Student: How does a binder grip a surface where small hydrophobic patches lie among charged side chains? That is the problem at this site on 8-oxo-dGTP diphosphatase from Roseobacteraceae.

The target: MRDFSDFDGAKVAILKGARLVTILRDDTPDIPFPNMWDLPGGGRESGESAELCVLRELREELALRLEPDQLTWKKRYAEGRQGEHVTWFFVAEMPDLDEGGLRLGSEGQAWRMIDTERFLRMENAVPHLKARLAEYLGSRARGG

The starting minibinder: GEIERFVDFVEDAIDEFEENRNDENYEEFRAATSKFYVLYIRFARNVDDDEADIRLLEQMGELMRRIQELYSELRRRRRRR

In silico complex, binder last:
Amino acid sequence: MRDFSDFDGAKVAILKGARLVTILRDDTPDIPFPNMWDLPGGGRESGESAELCVLRELREELALRLEPDQLTWKKRYAEGRQGEHVTWFFVAEMPDLDEGGLRLGSEGQAWRMIDTERFLRMENAVPHLKARLAEYLGSRARGG
Amino acid sequence: GEIERFVDFVEDAIDEFEENRNDENYEEFRAATSKFYVLYIRFARNVDDDEADIRLLEQMGELMRRIQELYSELRRRRRRR
């Protein structure tokens, strides 16, 4: 299988009913969005597909293992002046997620299950990820 | 009603930020849209065959499209090494 477009990274919204898996970003000026609530994910490594990228990040950041078929929705976002920065946004609906099995990795200050509507209202959640999550949830509400 | 007035308020905040890309307008845009997302999702869940509700949902969808475009542009303008 050949991937015709490069991508920079991938994020995933993991939903357990009305709650969302989140990670509090490090509080350092050297990174974008310091000290803000984020979704799991990160940058592409080693030529991996977007699915493999986000699954790898879940293992590294939360010790969470998902299968590719649990990523049931995805959308590509082209960013930058010429679309030169591409990120994928995935969703996994996990009603039976074992929260007790999650373990924060080496990056980030904390992880938390946060009520999804609270996350969308929070001033200290990564703003473009709120918009992307809202797009998914709005489409799902109409029967998607 | 109250929903329509709030949607108009959100649209005004989007309009102002599109016209003048300053920090004050950005903060109002971010705050208004954060409140808008939950309203949008809840309204979409409960809309019926009422013609006015369908038109309002279409307006909300267009606002979502404009919000996504603005954040795509912001990622260009605010990226750092």

Tutor: It has to cover those patches while accommodating the charges, here mainly with its second and third helices. Every structure and every mutation's effect is inferred from a model's predictions, not measured.

Student: Binder Ile41 rests on target Ala134 and Leu137. What does Ile41Val do?

Tutor: It is predicted to diminish binding. Valine keeps both partners but, one carbon smaller, probably fills the space less well.

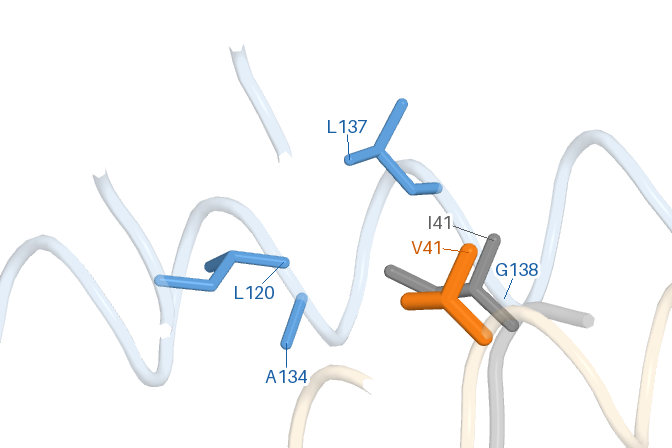
Ile41Val near target Ala134 and Leu137, with the old side chain gray, the new one orange and target residues blue. Only one of the repeated predictions is pictured each time, with dashes for its possible hydrogen bonds; the discussion ignores those that don't recur across predictions.

Student: And Ala44Arg with Leu56Ile? Ala44 meets target Arg142; Leu56 has no lasting contact.

Tutor: The pair scores far below the incumbent, our best design so far. The binder sits differently, and neither new residue holds the target. Repulsion from Arg142 is plausible, but the mutations aren't separated.

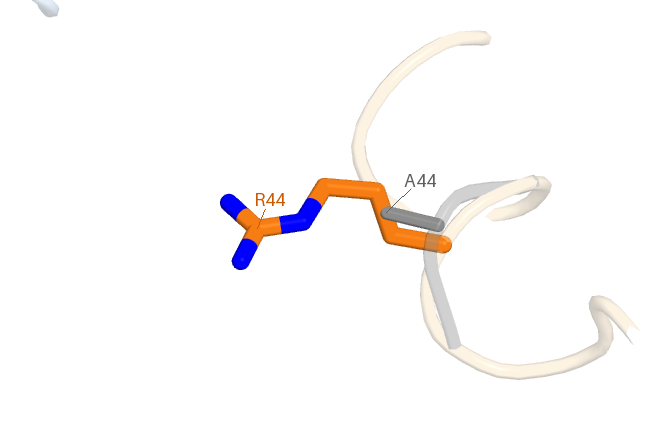
Ala44Arg, with the old binder laid onto the new pose and no target residue close enough to draw.

Student: Tyr71Arg and Arg76Asn? The tyrosine lies against target Pro127 and His128, the arginine against Gly80 and Arg81.

Tutor: This variant is far less likely to bind, by the model. It finds no reliable placement, and either mutation could be responsible.

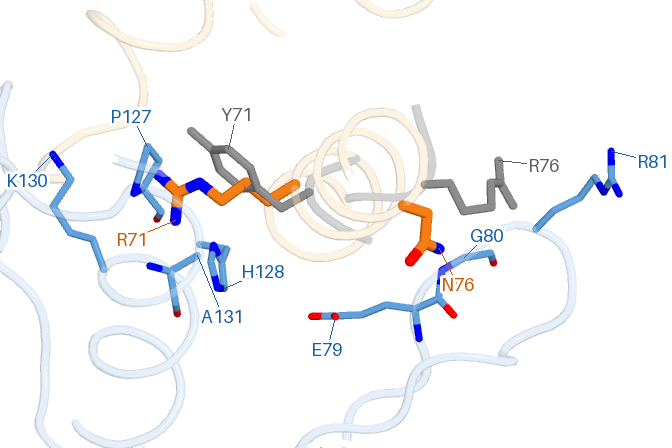
Tyr71Arg and Arg76Asn overlaid on the earlier pose, near target Gly80, Arg81, Pro127 and His128.

Student: What about Tyr71Phe alone, at that same Pro127 and His128 patch?

Tutor: It is expected to be a much weaker binder, with no settled pose. Only a hydroxyl is removed, and the tyrosine's contacts don't explain so large an effect.

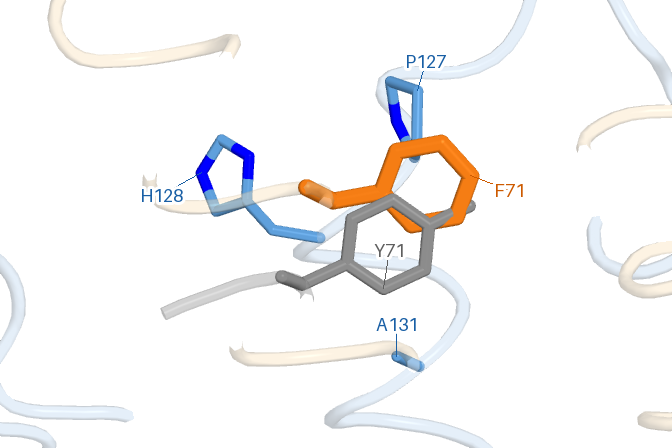
Tyr71Phe beside target Pro127, His128 and Ala131.

Student: Ala44Glu with Arg76Trp changes the residues touching target Arg142 and the Gly80–Arg81 loop. What follows?

Tutor: A large predicted loss of binding. Glutamate might seem suited to Arg142, but the model cannot place this variant convincingly, so neither mutation can be judged alone.

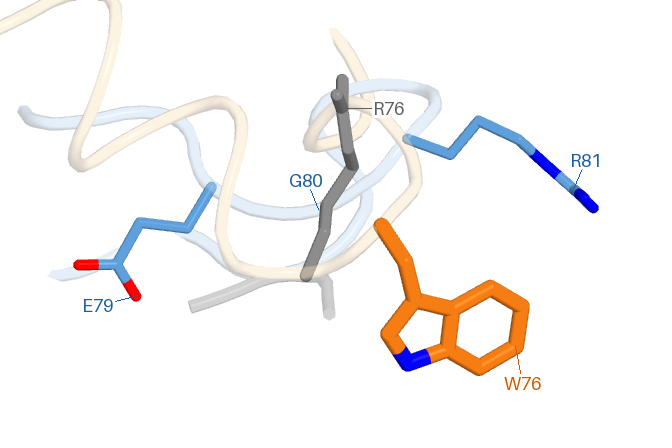
Arg76Trp overlaid on the earlier pose, near target Glu79, Gly80 and Arg81.

Student: Binder Gln68 touches target Ala131 and Arg132, and hydrogen-bonds to Glu135 and the Ala131 backbone. How does Gln68Ile fare?

Tutor: It is predicted to boost binding and becomes the incumbent. Isoleucine nestles against target Tyr77, Ala131 and Glu135, suggesting that nonpolar packing is worth more here than those hydrogen bonds. Binder Ser72 also trades its hydrogen bond to the target's Ala78 backbone for one to Arg132.

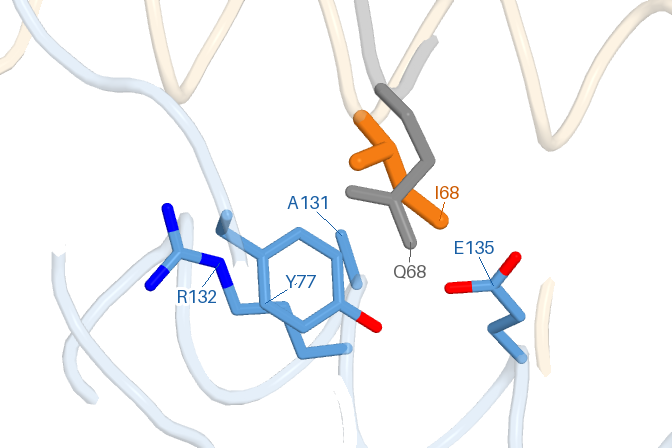
Gln68Ile among target Tyr77, Ala131, Arg132 and Glu135.

Student: Tyr37Gln with Arg75Gln? Tyr37 covers target Leu120, Lys130, Ala131 and Ala134; Arg75 forms a salt bridge with Glu79 and a hydrogen bond with His128.

Tutor: That scores far below the new incumbent, without a dependable pose. Losing the broad ring may be costly, though the round doesn't isolate it.

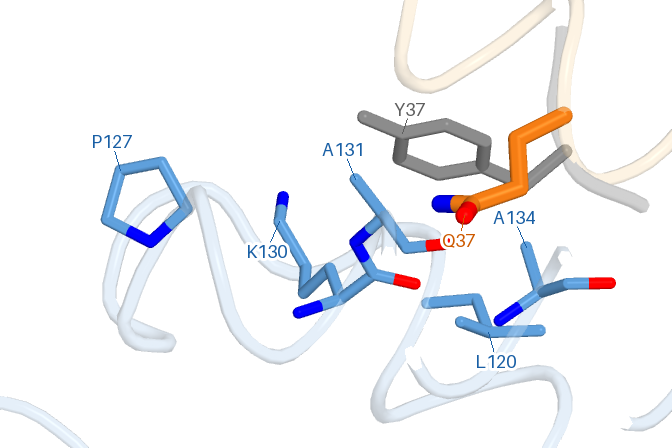
Tyr37Gln overlaid on the earlier pose, near target Leu120, Lys130, Ala131 and Ala134.

Student: Binder Ser72 now touches target Glu79, bonds to Arg132 and pairs backbone to backbone with Gly80. What of Ser72Ile?

Tutor: It is expected to be a far weaker binder. The pose shifts, position 72 loses steady contact, and binder Ile68 leaves target Tyr77. A branched side chain lacking a hydroxyl probably fits this polar spot poorly.

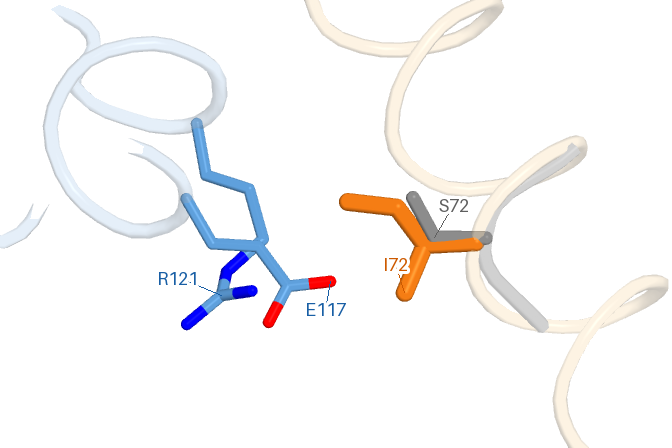
Ser72Ile near target Glu117 and Arg121, with the old binder laid onto the new pose.

Student: And Ser34Gln, where the serine hydrogen-bonds to target Lys130?

Tutor: By the model, binding becomes much less likely, and no clear pose emerges. Glutamine can hydrogen-bond too, so its length may be the trouble.

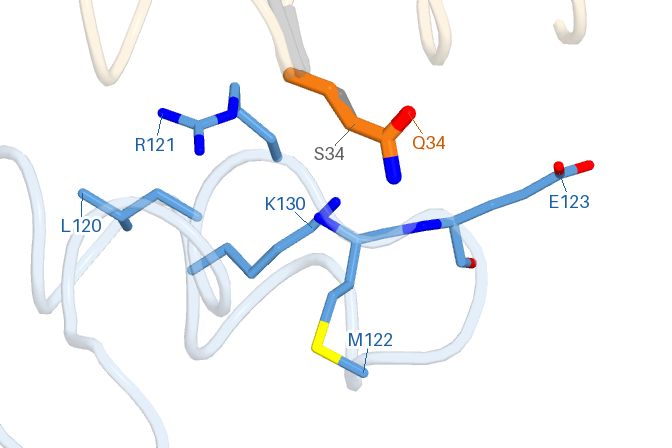
Ser34Gln overlaid on the earlier pose, near target Arg121 and Lys130.

Student: Val47, in a binder loop, leans on target Arg142. What does Val47Phe change?

Tutor: It scores about level with the incumbent and isn't kept. Phenylalanine makes no steady contact, so the valine's probably matters little.

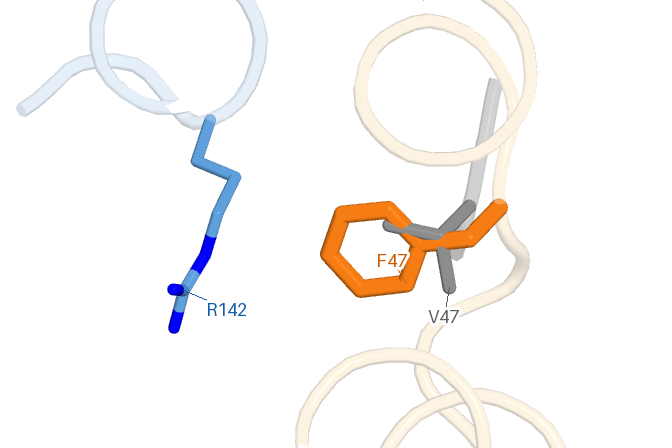
Val47Phe near target Arg142.

Student: Tyr26His with Arg77Ile? Binder Tyr26 grazes target Pro127; binder Arg77 touches target His85 and forms a salt bridge with Asp8.

Tutor: Together they are predicted to diminish binding sharply. In a shifted pose, His26 reaches target Pro29 and Asp30, but Ile77 holds nothing and binder Arg30 loses its bridge to target Glu123. The new contacts apparently don't compensate.

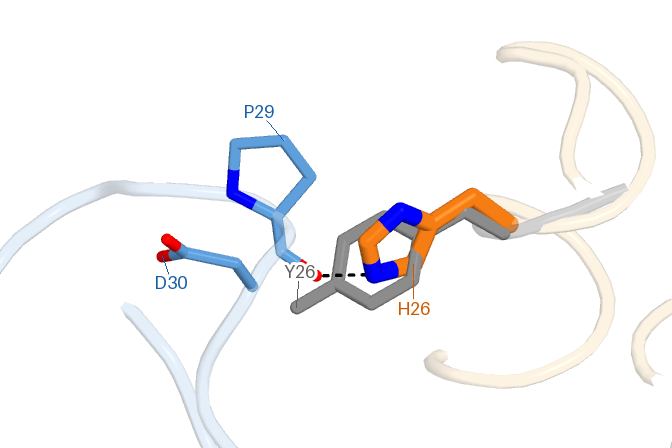
Tyr26His near target Pro29 and Asp30, with the old binder laid onto the new pose.

Student: Suppose Ser72His comes with Arg77Tyr, replacing the partners of target Glu79, Gly80 and Arg132, and of Asp8 and His85?

Tutor: That is expected to be a weaker binder. His72 touches target Ala78 and Glu79 and bonds to the Ala78 backbone, while the new tyrosine finds no stable partner. Losing the links to Arg132 or Asp8 could explain it.

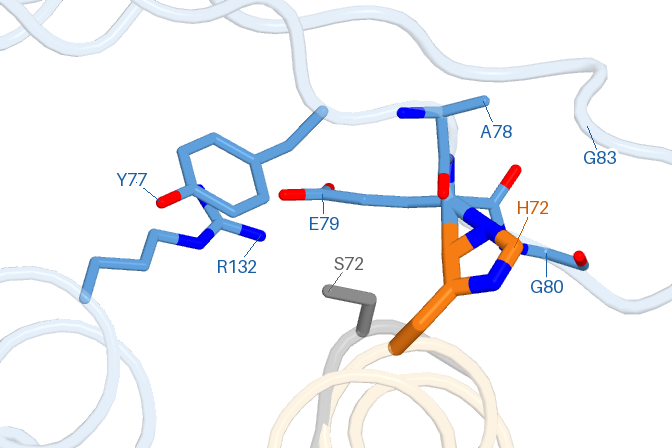
Ser72His beside target Ala78, Glu79, Gly80 and Arg132.

Student: And Tyr71Lys with Arg77His? The old residues meet target Pro127 and His128, and Asp8 and His85, respectively.

Tutor: The variant scores far below the incumbent and cannot be placed reliably. A ring and a salt-bridging arginine go together, so the cause is uncertain.

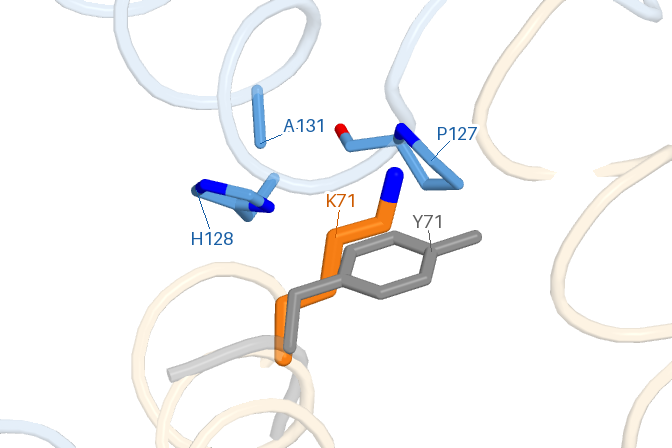
Tyr71Lys overlaid on the earlier pose, near target Pro127 and His128.

Student: Binder Tyr40 lies over target Gly138. How about Tyr40Val?

Tutor: It is much less likely to bind, by the model, and has no definite pose. Glycine leaves backbone exposed that a ring can cover; valine may be too short, and it suits helices less well.

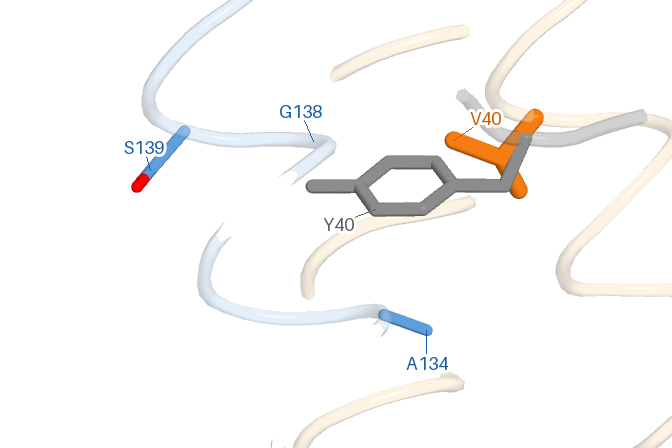
Tyr40Val overlaid on the earlier pose, near target Ala134, Gly138 and Ser139.

Student: What if Tyr71Phe returns, now alongside Ile68? The tyrosine still touches target Pro127 and His128.

Tutor: Predicted binding is about unchanged, and tyrosine stays. Phenylalanine keeps both contacts, so the hydroxyl looks dispensable here. Perhaps Ile68 steadies the interface enough to tolerate a mutation that the starting design cannot.

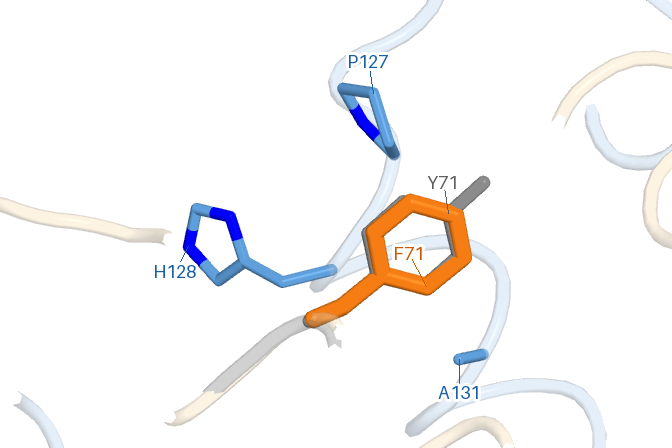
Tyr71Phe near target Pro127, His128 and Ala131.

Student: Val38Glu with Tyr40Lys? Val38 sits against target Glu117, Leu120 and Arg121, and Tyr40 against Gly138.

Tutor: They are predicted to diminish binding greatly, leaving no trustworthy pose. Both put charge where uncharged side chains pack, which may be costly at either position.

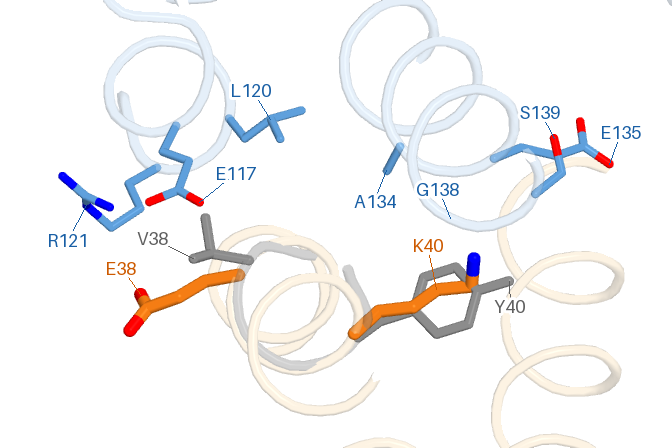
Val38Glu and Tyr40Lys overlaid on the earlier pose, near target Glu117, Leu120, Arg121 and Gly138.

Student: Tyr40Phe with Arg75Ala? Tyr40 covers target Gly138, while Arg75 has its salt bridge to Glu79 and hydrogen bond to His128.

Tutor: This is expected to be a stronger binder, and both mutations carry forward. Phe40 still covers Gly138, and Ala75 still touches Glu79 and His128. Binder Arg76 takes up the Glu79 salt bridge and bonds to target Thr87, which may offset losing Arg75. Neither mutation can take sole credit.

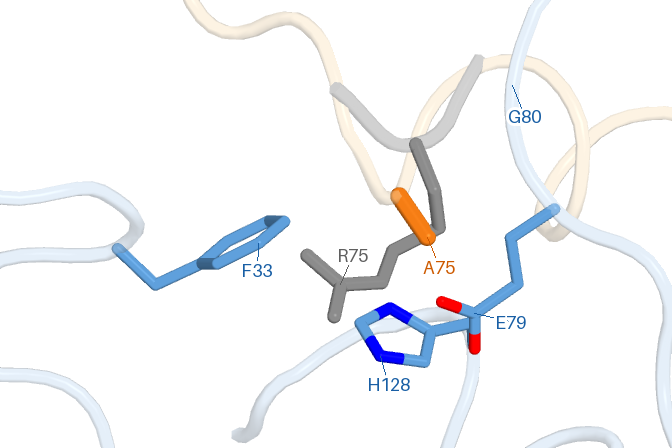
Arg75Ala among target Phe33, Glu79, Gly80 and His128.

Student: What about Tyr37Phe with Arg42Lys? Tyr37 spans target Leu120, Lys130, Ala131 and Ala134; Arg42 pairs with Glu117 but lies near the like-charged Arg121.

Tutor: It scores about the same as the incumbent, which stays. The ring contacts and salt bridge persist, suggesting that these similar residues do the same jobs.

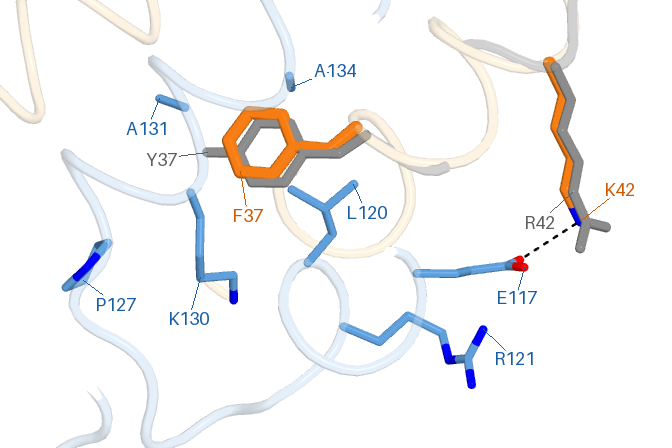
Tyr37Phe and Arg42Lys near target Glu117, Leu120, Arg121, Lys130 and Ala134.

Student: And Tyr71His, against target Pro127 and His128?

Tutor: By the model, it is about as likely to bind, and it isn't adopted. Histidine retains both contacts, so a smaller ring seems sufficient.

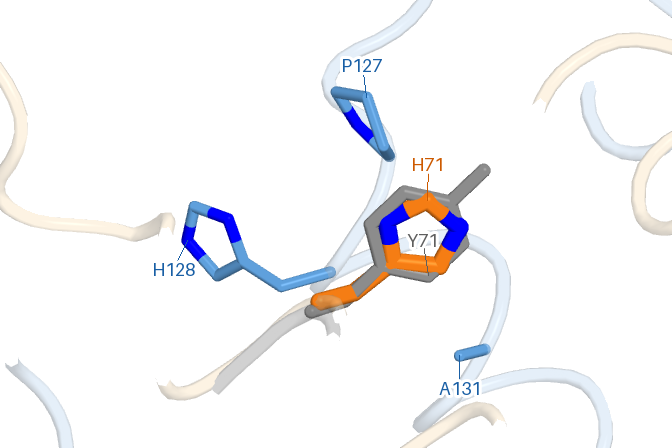
Tyr71His beside target Pro127, His128 and Ala131.

Student: Which design comes out best overall?

Tutor: The one carrying Tyr40Phe, Gln68Ile and Arg75Ala. It scores far above the start, with a confidently predicted interface.

Its sequence: GEIERFVDFVEDAIDEFEENRNDENYEEFRAATSKFYVLFIRFARNVDDDEADIRLLEQMGELMRRIIELYSELARRRRRR

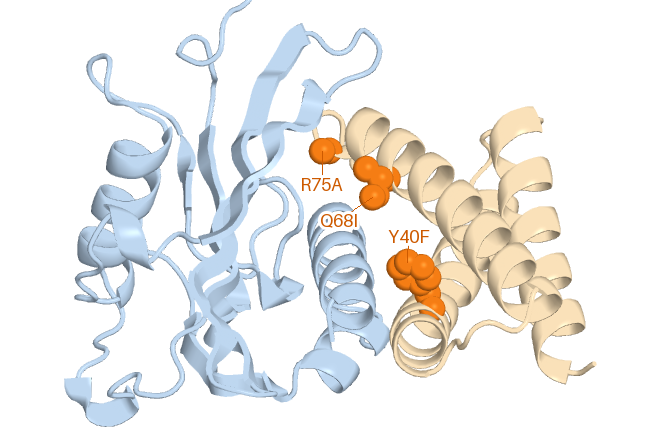
The final complex, with the target pale blue, the binder pale orange and side chains that differ from the start as orange spheres.

Student: So what does this target want from a binder?

Tutor: The predictions favor nonpolar packing along the target's helices: rings at binder positions 37 and 40, isoleucine over valine at 41, and isoleucine over glutamine at 68. Position 71 suits a ring against target Pro127 and His128, with tyrosine the safest across backgrounds.

Around that core, they favor small hydrogen-bonding serines at 34 and 72, a positive residue at 42 for target Glu117, and Arg76 pairing with target Glu79 when position 75 is small. They argue against glutamine at 34, isoleucine at 72 and valine at 40. Charges at 38, 40, 44 or 71 and replacements of binder Arg76 or Arg77 also look risky, though that evidence comes only from paired mutations.